The target is a cupin type-2 domain-containing protein.

Target sequence: MPTFFPEGKTININGEVELLAFQCQDTVVQLAAIAPGAIFPLHQHTESQIGMIFNGNLEMNLNGNKTVIQPLDHLYVAGANVLHGSANLLPETILGFDVKRIINPPRQGEDKPTILRVTPTENHATGLPCQSVTGSWFEIMITQIPPGKTIPKHQSSCQKMGIILNGKLDVYVGGKEQQLAYGNIYYAPPEIPHEISNFTDETLSLLDIFITQ

Starting minibinder sequence: MTEEELEEVKLIAISLLLDYMKNAVDYNKFDAEKFIDAQSDFFDRLSFLLTDDDFEKTKQAILLTL

This is the structural model for those sequences.
């Protein structure tokens, strides 16, 4: 049975980038900390990759096209074999995440480098305010969970990973329960029931990653 | 190679790859062939240090991390 609260592996790249990598079956989720002035050189691989930042702004380079992305508003998409890299031009550390997955067959158009915008949406399952962005193999949904609110037990046909953006959430997945904060994730395999509760007095943000292919 | 040895080799190789790329190409002067060739040249050099099976495992582990 897959682990519902996977252990992150720390990778420090020359003191410039620190990654906390989580293996969720055939998908990798990485939390990144990008030091001031760090440059991640252009490189490529067969895995499709998406990502987002949580603070500051980051210069993304996709096949030589540079775009500055804003936190929680933009998702970069680097399809299979797209050269990608980044530069932190700020005097502060930037936090964010990346997702890597082999998509077979690669979808035409979705393999092109692009920047997608996150837009407000309604979460019919929860009734809570959220914002989302959807691609050919993924959906990212950011939900605001008011104090005392519980997202009741539910399940998805998709693999789902969750990042806690602030505070602490009580997370139940498949008969196991943990209190999670930023720096740890949950993993809900297809059809595994899960529940998220905000027992704090603050509104907390949950970022869900759905693997739709 | 053991899983522990693979992880150690991966971490070292990632640092070496990034240093190699920074020295071999200019991030601000895009030329796709230069970036692709530099990455390929690094992995060709790495392949001389490992058995074929160990090299393939190590290369995939590096690329999955990057």
């Amino acid at each position: 049975m897959p682990t519902f609260f996977p252990e992150g592996k720390t990778i420090n790249i020359n003191g410039e980038v620190e990654l906390l990598a989580f293996q969720c079956q055939d998908t990798v989720v990485q939390l990144a900390a990008i030091a001031p002035g760090a440059i991640f050189p252009l490189h490529q691989h067969t895995e499709s990759q998406i990502g987002m930042i949580f603070n500051g702004n980051l210069e993304m380079n996709l096949n030589g096209n540079k775009t500055v992305i804003q936190p929680l508003d933009h998702l970069y998409v680097a399809g299979a074999n797209v050269l990608h890299g980044s530069a932190n031009l700020l005097p502060e550390t930037i936090l964010g995440f990346d997702v890597k997955r082999i998509i077979n067959p690669p979808r035409q158009g979705e393999d092109k480098p692009t920047i997608l915008r996150v837009t407000p949406t309604e979460n019919h399952a929860t009734g809570l305010p959220c914002q989302s962005v959807t691609g050919s193999w993924f959906e990212i949904m950011i939900t605001q969970i008011p104090p005392g609110k519980t997202i009741p037990k539910h399940q998805s046909s998709c693999q789902k990973m969750g990042i806690i953006l602030n505070g602490k959430l009580d997370v139940y997945v498949g008969g196991k329960e943990q209190q999670l904060a930023y720096g740890n994730i949950y993993y809900a395999p297809p059809e595994i029931p899960h529940e998220i509760s905000n027992f704090t007095d603050e509104t907390l943000s949950l970022l869900d990653i759905f693997i739709t292919q | 190679m053991t899983e522990e040895e693979l992880e150690e080799v991966k971490l070292i190789a990632i640092s070496l790859l990034l240093d190699y790329m920074k020295n071999a190409v200019d991030y601000n002067k895009f030329d796709a062939e230069k970036f692709i060739d530099a990455q390929s040249d690094f992995f060709d050099r790495l392949s001389f240090l490992l058995t074929d099976d160990d090299f393939e495992k190590t290369k995939q582990a590096i690329l999955l991390t990057l």

All structures and outcomes here are computed predictions, and none has been tested by experiment.

## Design 1: L64K and L66Q

A colleague expects L64K with L66Q to weaken predicted binding relative to the starting design. Is that so?

Yes, it is predicted to bind more poorly. In the starting design, binder Leu64 rests against target Val28, and binder Leu66 against target Phe40 and His43, with backbone hydrogen bonds to target Lys100 and His43. The variant cannot be placed reliably. Losing hydrophobic packing at the binder's tail may be the cause, though the changes cannot be separated. The starting design remains the current lead.

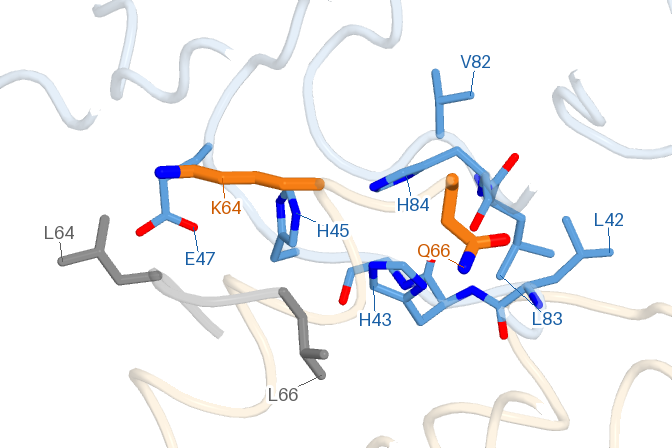
L66Q and L64K are laid onto the earlier pose near target His43, His45 and Glu47, with old side chains gray, new ones orange and target residues blue. Only one of the repeated predictions is pictured each time, with dashes for its possible hydrogen bonds; the text follows the consensus of the predictions, so the two can differ.

## Design 2: S15A and A32L

After S15A and A32L, is the binder predicted to bind more or less tightly?

Less tightly, so neither change is kept. Binder Ser15, in helix 1, hydrogen-bonds to target Asn14, while binder Ala32, in helix 2, only grazes target Leu83. Alanine lacks serine's hydroxyl, and leucine might crowd its surroundings, but without a dependable model of this complex both explanations are guesses.

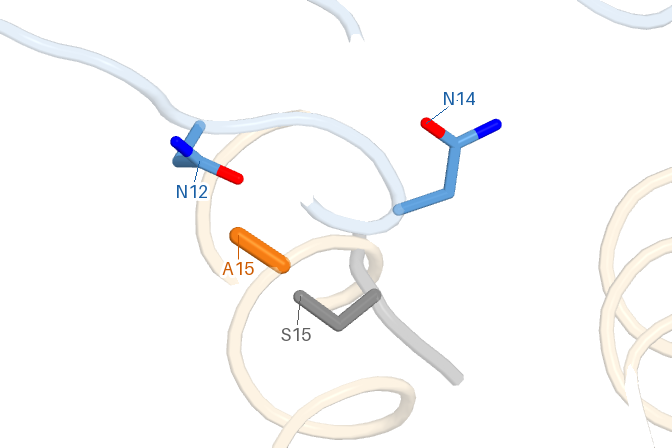
S15A is shown beside target Asn12 and Asn14.

## Design 3: L17F

Does predicted binding go down with L17F?

No, it rises sharply. Binder Leu17, in helix 1, has no lasting contact with the target, whereas Phe17 reaches target His43. The larger, flat ring probably suits packing against histidine. Elsewhere, binder Leu64 shifts from target Val28 to Glu47, Lys100 and Ile102, and binder Thr65 loses a backbone hydrogen bond to target Lys100. This design becomes the current lead.

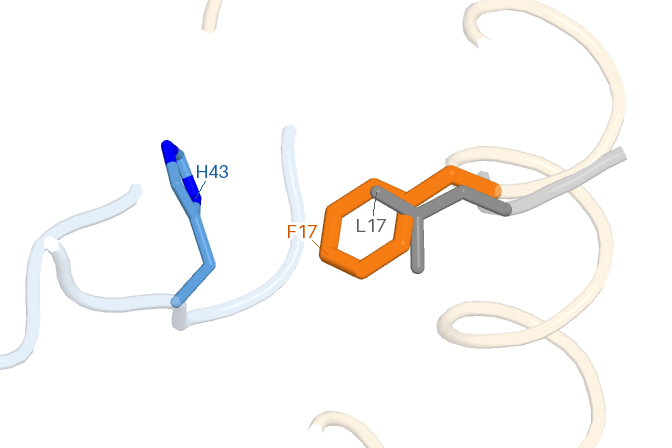
L17F is shown with target His43.

## Design 4: D19L and F30M

Are D19L and F30M together beneficial, detrimental or neutral for predicted binding?

Strongly detrimental, and both are dropped. Binder Asp19, in helix 1, hydrogen-bonds to target Asn14, and binder Phe30, in a loop, lies against target Leu42, Asn63, Gly64 and Leu83. Leucine's side chain cannot form that bond, and flexible methionine may replace a ring poorly. No trustworthy binding arrangement emerges, and either change could be responsible.

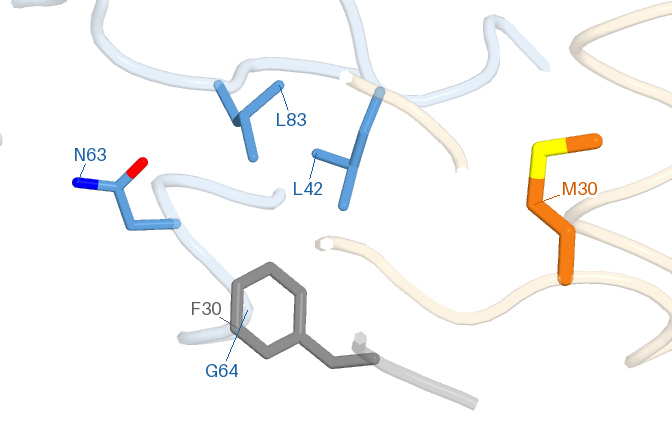
F30M is laid onto the earlier pose among target Leu42, Asn63, Gly64 and Leu83.

## Design 5: F30Q and T65N

Is it true that the variant with F30Q and T65N is predicted to bind more poorly than the current lead?

Yes, far more poorly, so the lead stands. Glutamine puts a polar group where binder Phe30 meets target Leu42 and Leu83. Asparagine removes the methyl group of binder Thr65, a helix 3 residue that touches target Ile11 and makes a backbone hydrogen bond to target Gln30. Both changes may cost nonpolar packing, but the variant's position is too uncertain to tell.

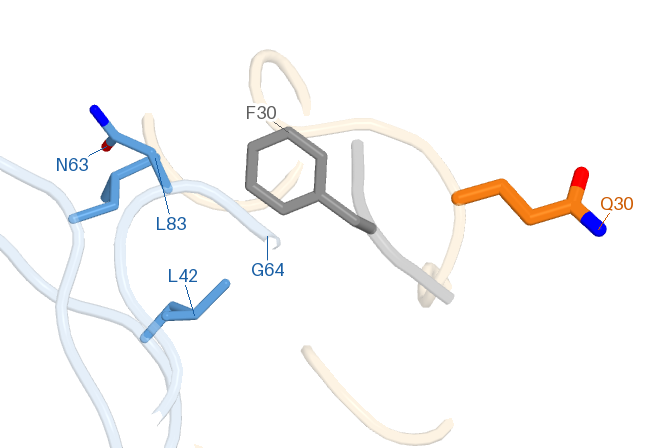
F30Q is overlaid on the earlier pose with target Leu42, Asn63, Gly64 and Leu83.

## Design 6: L18F

With L18F, does the modelled binder hold the target more or less firmly?

More firmly, it seems. Binder Leu18, in helix 1, sits against target Ile13, Phe40 and Pro41. Phe18 keeps these partners and adds target Glu16 and Val17, suggesting that the ring fills this largely hydrophobic patch more completely. Binder Ile14 also gains target Ile11, and binder Tyr27 gains target Leu42, although binder Asp19 now lies near the similarly charged target Glu16. L18F joins L17F in the current lead.

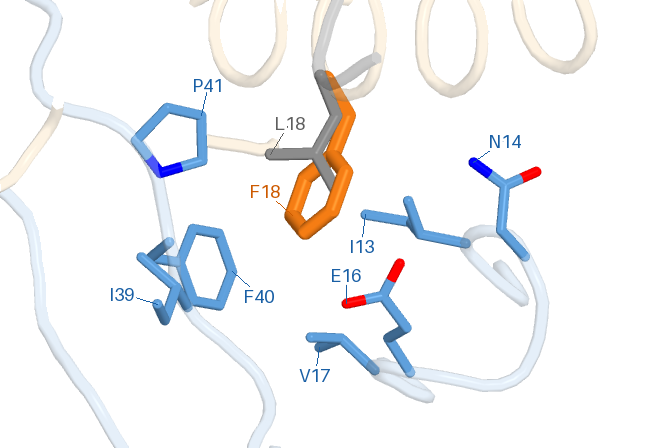
L18F is shown among target Ile13, Glu16, Val17, Phe40 and Pro41.

## Design 7: E7T

Does E7T lower predicted binding?

No, it stays about level. Binder Glu7, in helix 1, forms a salt bridge with target Lys9, while the shorter, uncharged Thr7 finds no consistent partner. The bridge appears to contribute little, as is common when water competes for the charges. The current lead keeps Glu7.

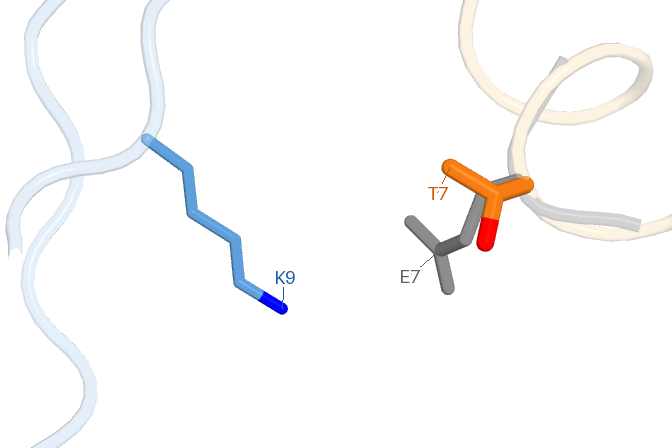
E7T is shown beside target Lys9.

## Design 8: F30A and L64E

Would you call F30A with L64E helpful, harmful or neutral?

Very harmful to predicted binding, and neither is carried forward. Alanine removes the ring of binder Phe30 from the target patch around Leu83. Glutamate replaces binder Leu64, which touches target Val28, Glu47, Lys100 and Ile102, and might be repelled by Glu47. The prediction settles on no clear placement, and each change's share is unknown.

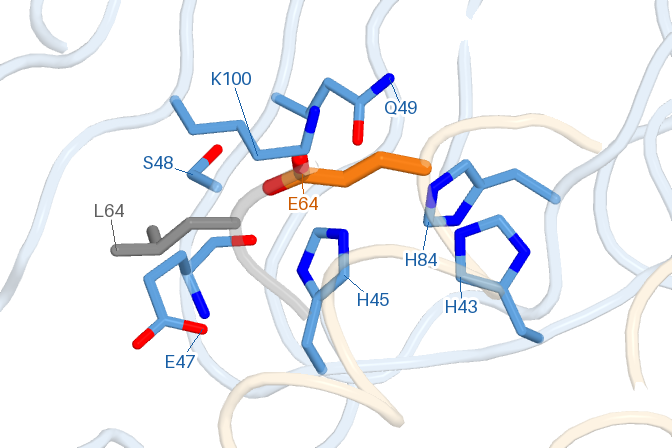
L64E is laid onto the earlier pose near target His45, Glu47 and Lys100.

## Design 9: F30V

A colleague suspects that F30V alone weakens predicted binding. Do you agree?

The prediction agrees, and the loss is large. Binder Phe30 spans target Leu42, Asn63, Gly64 and Leu83, but Val30 reaches only Gly64. Valine is also hydrophobic, so size and shape seem to matter here. Losing this ring could likewise account for designs 4, 5 and 8, without clearing their other changes. Phe30 stays.

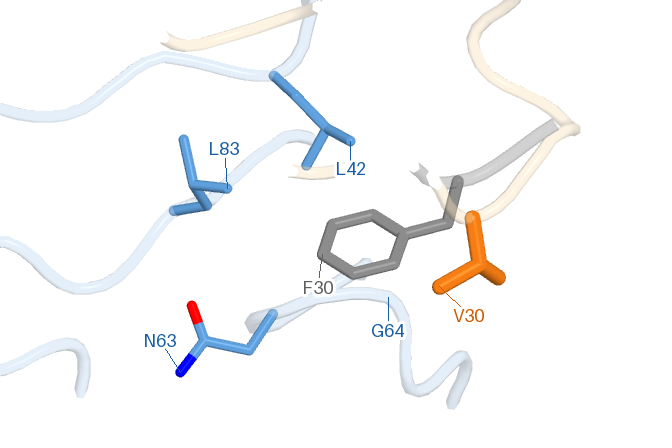
F30V is shown with target Leu42, Asn63, Gly64 and Leu83.

## Design 10: F35I and L63N

After F35I and L63N, is binding expected to be stronger or weaker?

Stronger, by the prediction. In helix 2, binder Ile35 touches target Leu42 and Leu83, as Phe35 does. In helix 3, binder Asn63 stays against target His45 but lacks the earlier backbone hydrogen bond to it. These local contacts do not explain the gain.

Elsewhere, binder Tyr27 gains a hydrogen bond to target Glu59, a backbone hydrogen bond to target Asn61 and contact with target Lys66. Binder Phe30 loses target Leu42, and binder Ile36 loses target Gln44 and Leu83. Better seating of Tyr27 may outweigh those losses, but neither change can be credited alone. Both enter the current lead.

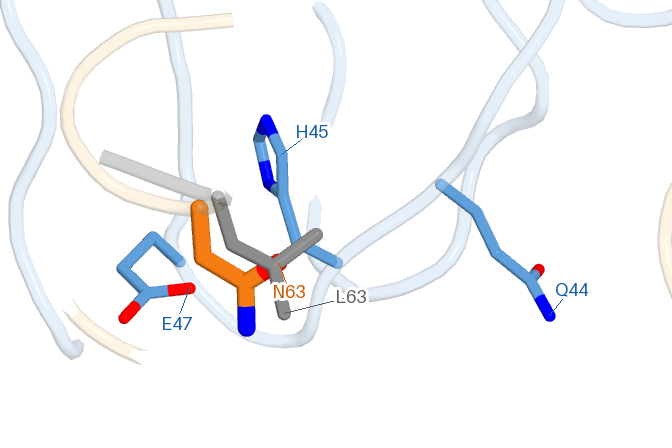
L63N is shown near target Gln44, His45 and Glu47.

## Design 11: N63Y

Does predicted binding fall after N63Y?

No, it holds roughly steady. Like binder Asn63, Tyr63 leans on target His45, and it restores the backbone hydrogen bond there. Binder Leu64 also picks up target Ile102. The additions bring no clear benefit, which suggests that position 63 does not need a large ring. The current lead keeps Asn63.

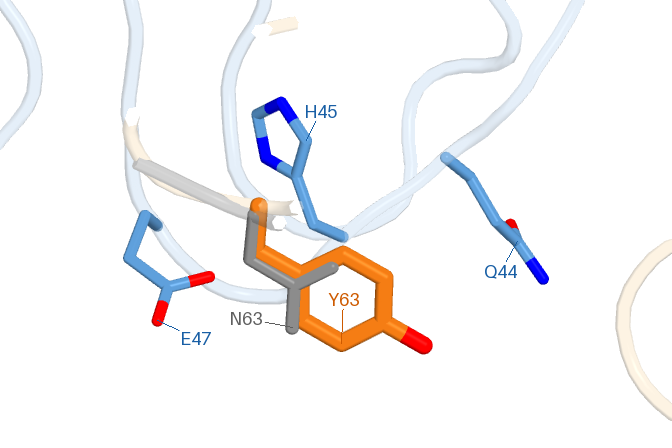
N63Y is shown near target Gln44, His45 and Glu47.

## Design 12: F18I

Is F18I beneficial, detrimental or neutral in the prediction?

Severely detrimental. Binder Phe18 covers target Ile13, Glu16, Val17, Phe40 and Pro41, whereas the Ile18 variant finds no convincing fit on the target. Leucine, which is the same size, makes contacts here in earlier designs, so isoleucine's branching next to the backbone may compound the loss of the ring. Phe18 is retained.

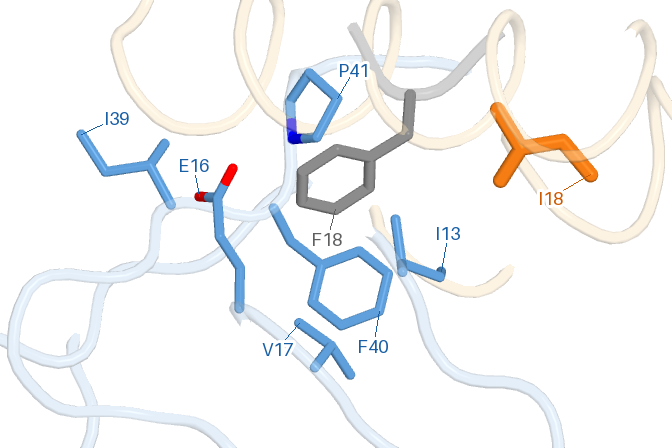
F18I is overlaid on the earlier pose among target Ile13, Glu16, Val17, Phe40 and Pro41.

## Design 13: K22E

Suppose a colleague says that K22E weakens binding. Does the prediction bear that out?

No, predicted binding is comparable. Binder Lys22, in helix 1, forms a salt bridge with target Glu16 and touches target Pro41. Glu22 keeps the proline contact but puts a negative charge near Glu16. Tolerance of this reversal suggests that the charge pairing matters little. The current lead is unchanged.

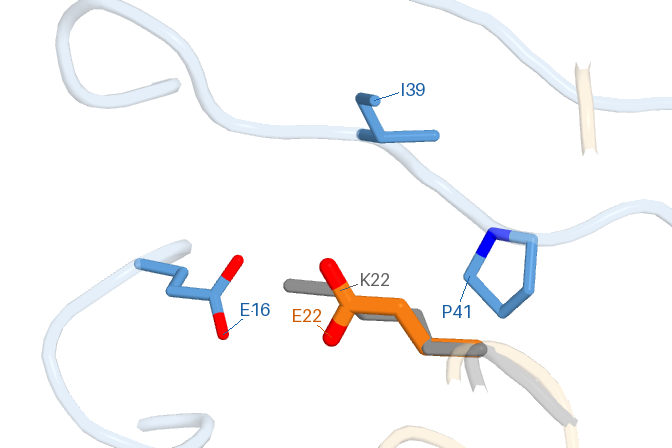
K22E is shown with target Glu16, Ile39 and Pro41.

## Design 14: F18W and L64Y

Do F18W and L64Y make modelled binding tighter or looser?

Apparently neither. Binder Trp18 keeps the partners of Phe18, adds target Ile39 and hydrogen-bonds to target Glu16. Binder Tyr64, like Leu64, touches target Val28 and Glu47 and makes a backbone hydrogen bond to target Lys100, now also resting against that lysine. Both sites seem to accept larger rings, though a gain at one could mask a loss at the other. Neither change is kept.

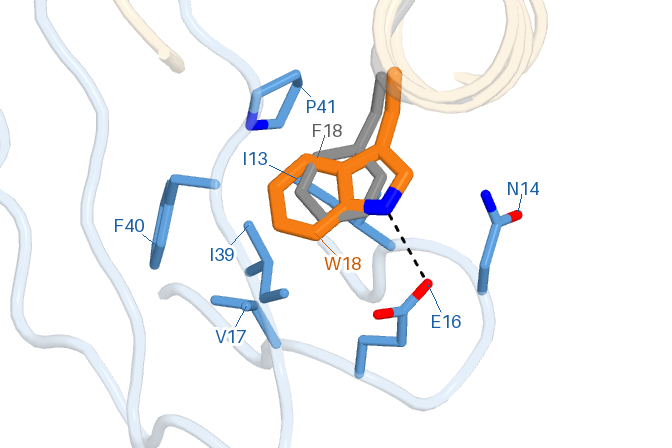
F18W is shown among target Ile13, Glu16, Val17, Ile39, Phe40 and Pro41.

## Design 15: L64H

Does L64H bring predicted binding down?

No, it remains much the same. Binder His64 preserves leucine's contacts with target Val28 and Glu47, and trades the backbone hydrogen bond to target Lys100 for a hydrogen bond to Glu47. The exchange may roughly balance out. Leu64 stays in the current lead.

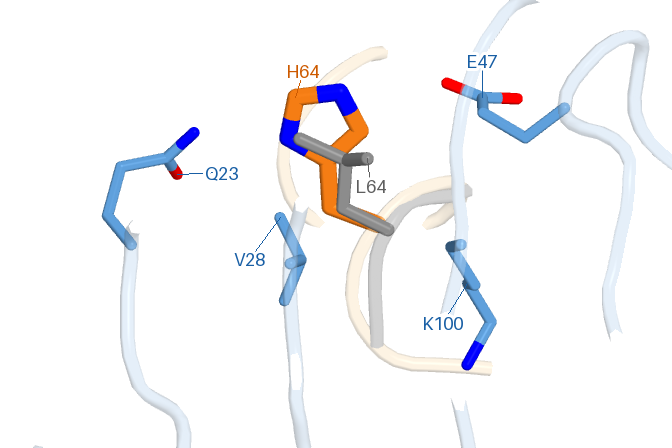
L64H is shown with target Gln23, Val28, Glu47 and Lys100.

## What the target asks of a binder

The best overall is design 10, which carries L17F, L18F, F35I and L63N. Its interface is modelled with confidence, and it is predicted to bind far better than the starting design.

Final sequence: MTEEELEEVKLIAISLFFDYMKNAVDYNKFDAEKIIDAQSDFFDRLSFLLTDDDFEKTKQAINLTL

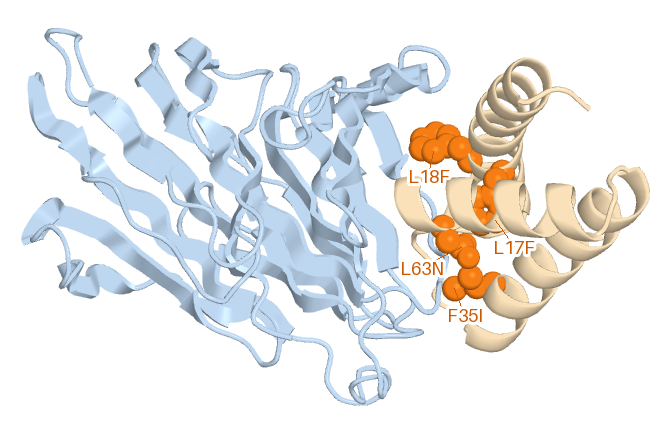
The whole final complex is shown with the target pale blue, the binder pale orange and side chains that differ from the start as orange spheres.

The predictions favor aromatic rings at binder positions 17, 18 and 30: Phe17 against target His43, Phe18 over target Ile13, Phe40 and Pro41, and Phe30 against target Asn63, Gly64 and Leu83. Binder Ile35 and Asn63 are favored as a pair. Binder Tyr27 makes broad contact around target Glu59 and Asn61, though no design tests its replacement.

The salt bridges from binder positions 7 and 22 each appear dispensable. Position 63 accepts tyrosine, position 64 accepts histidine, and Trp18 with Tyr64 is tolerated.

The predictions argue most clearly against smaller, branched side chains, namely isoleucine at binder position 18 and valine at 30. On the weaker evidence of paired changes, they also discourage other replacements for Phe30, a charge at 64, polar amides at 65 and 66, added bulk at 32, and loss of the hydrogen-bonding side chains at 15 and 19.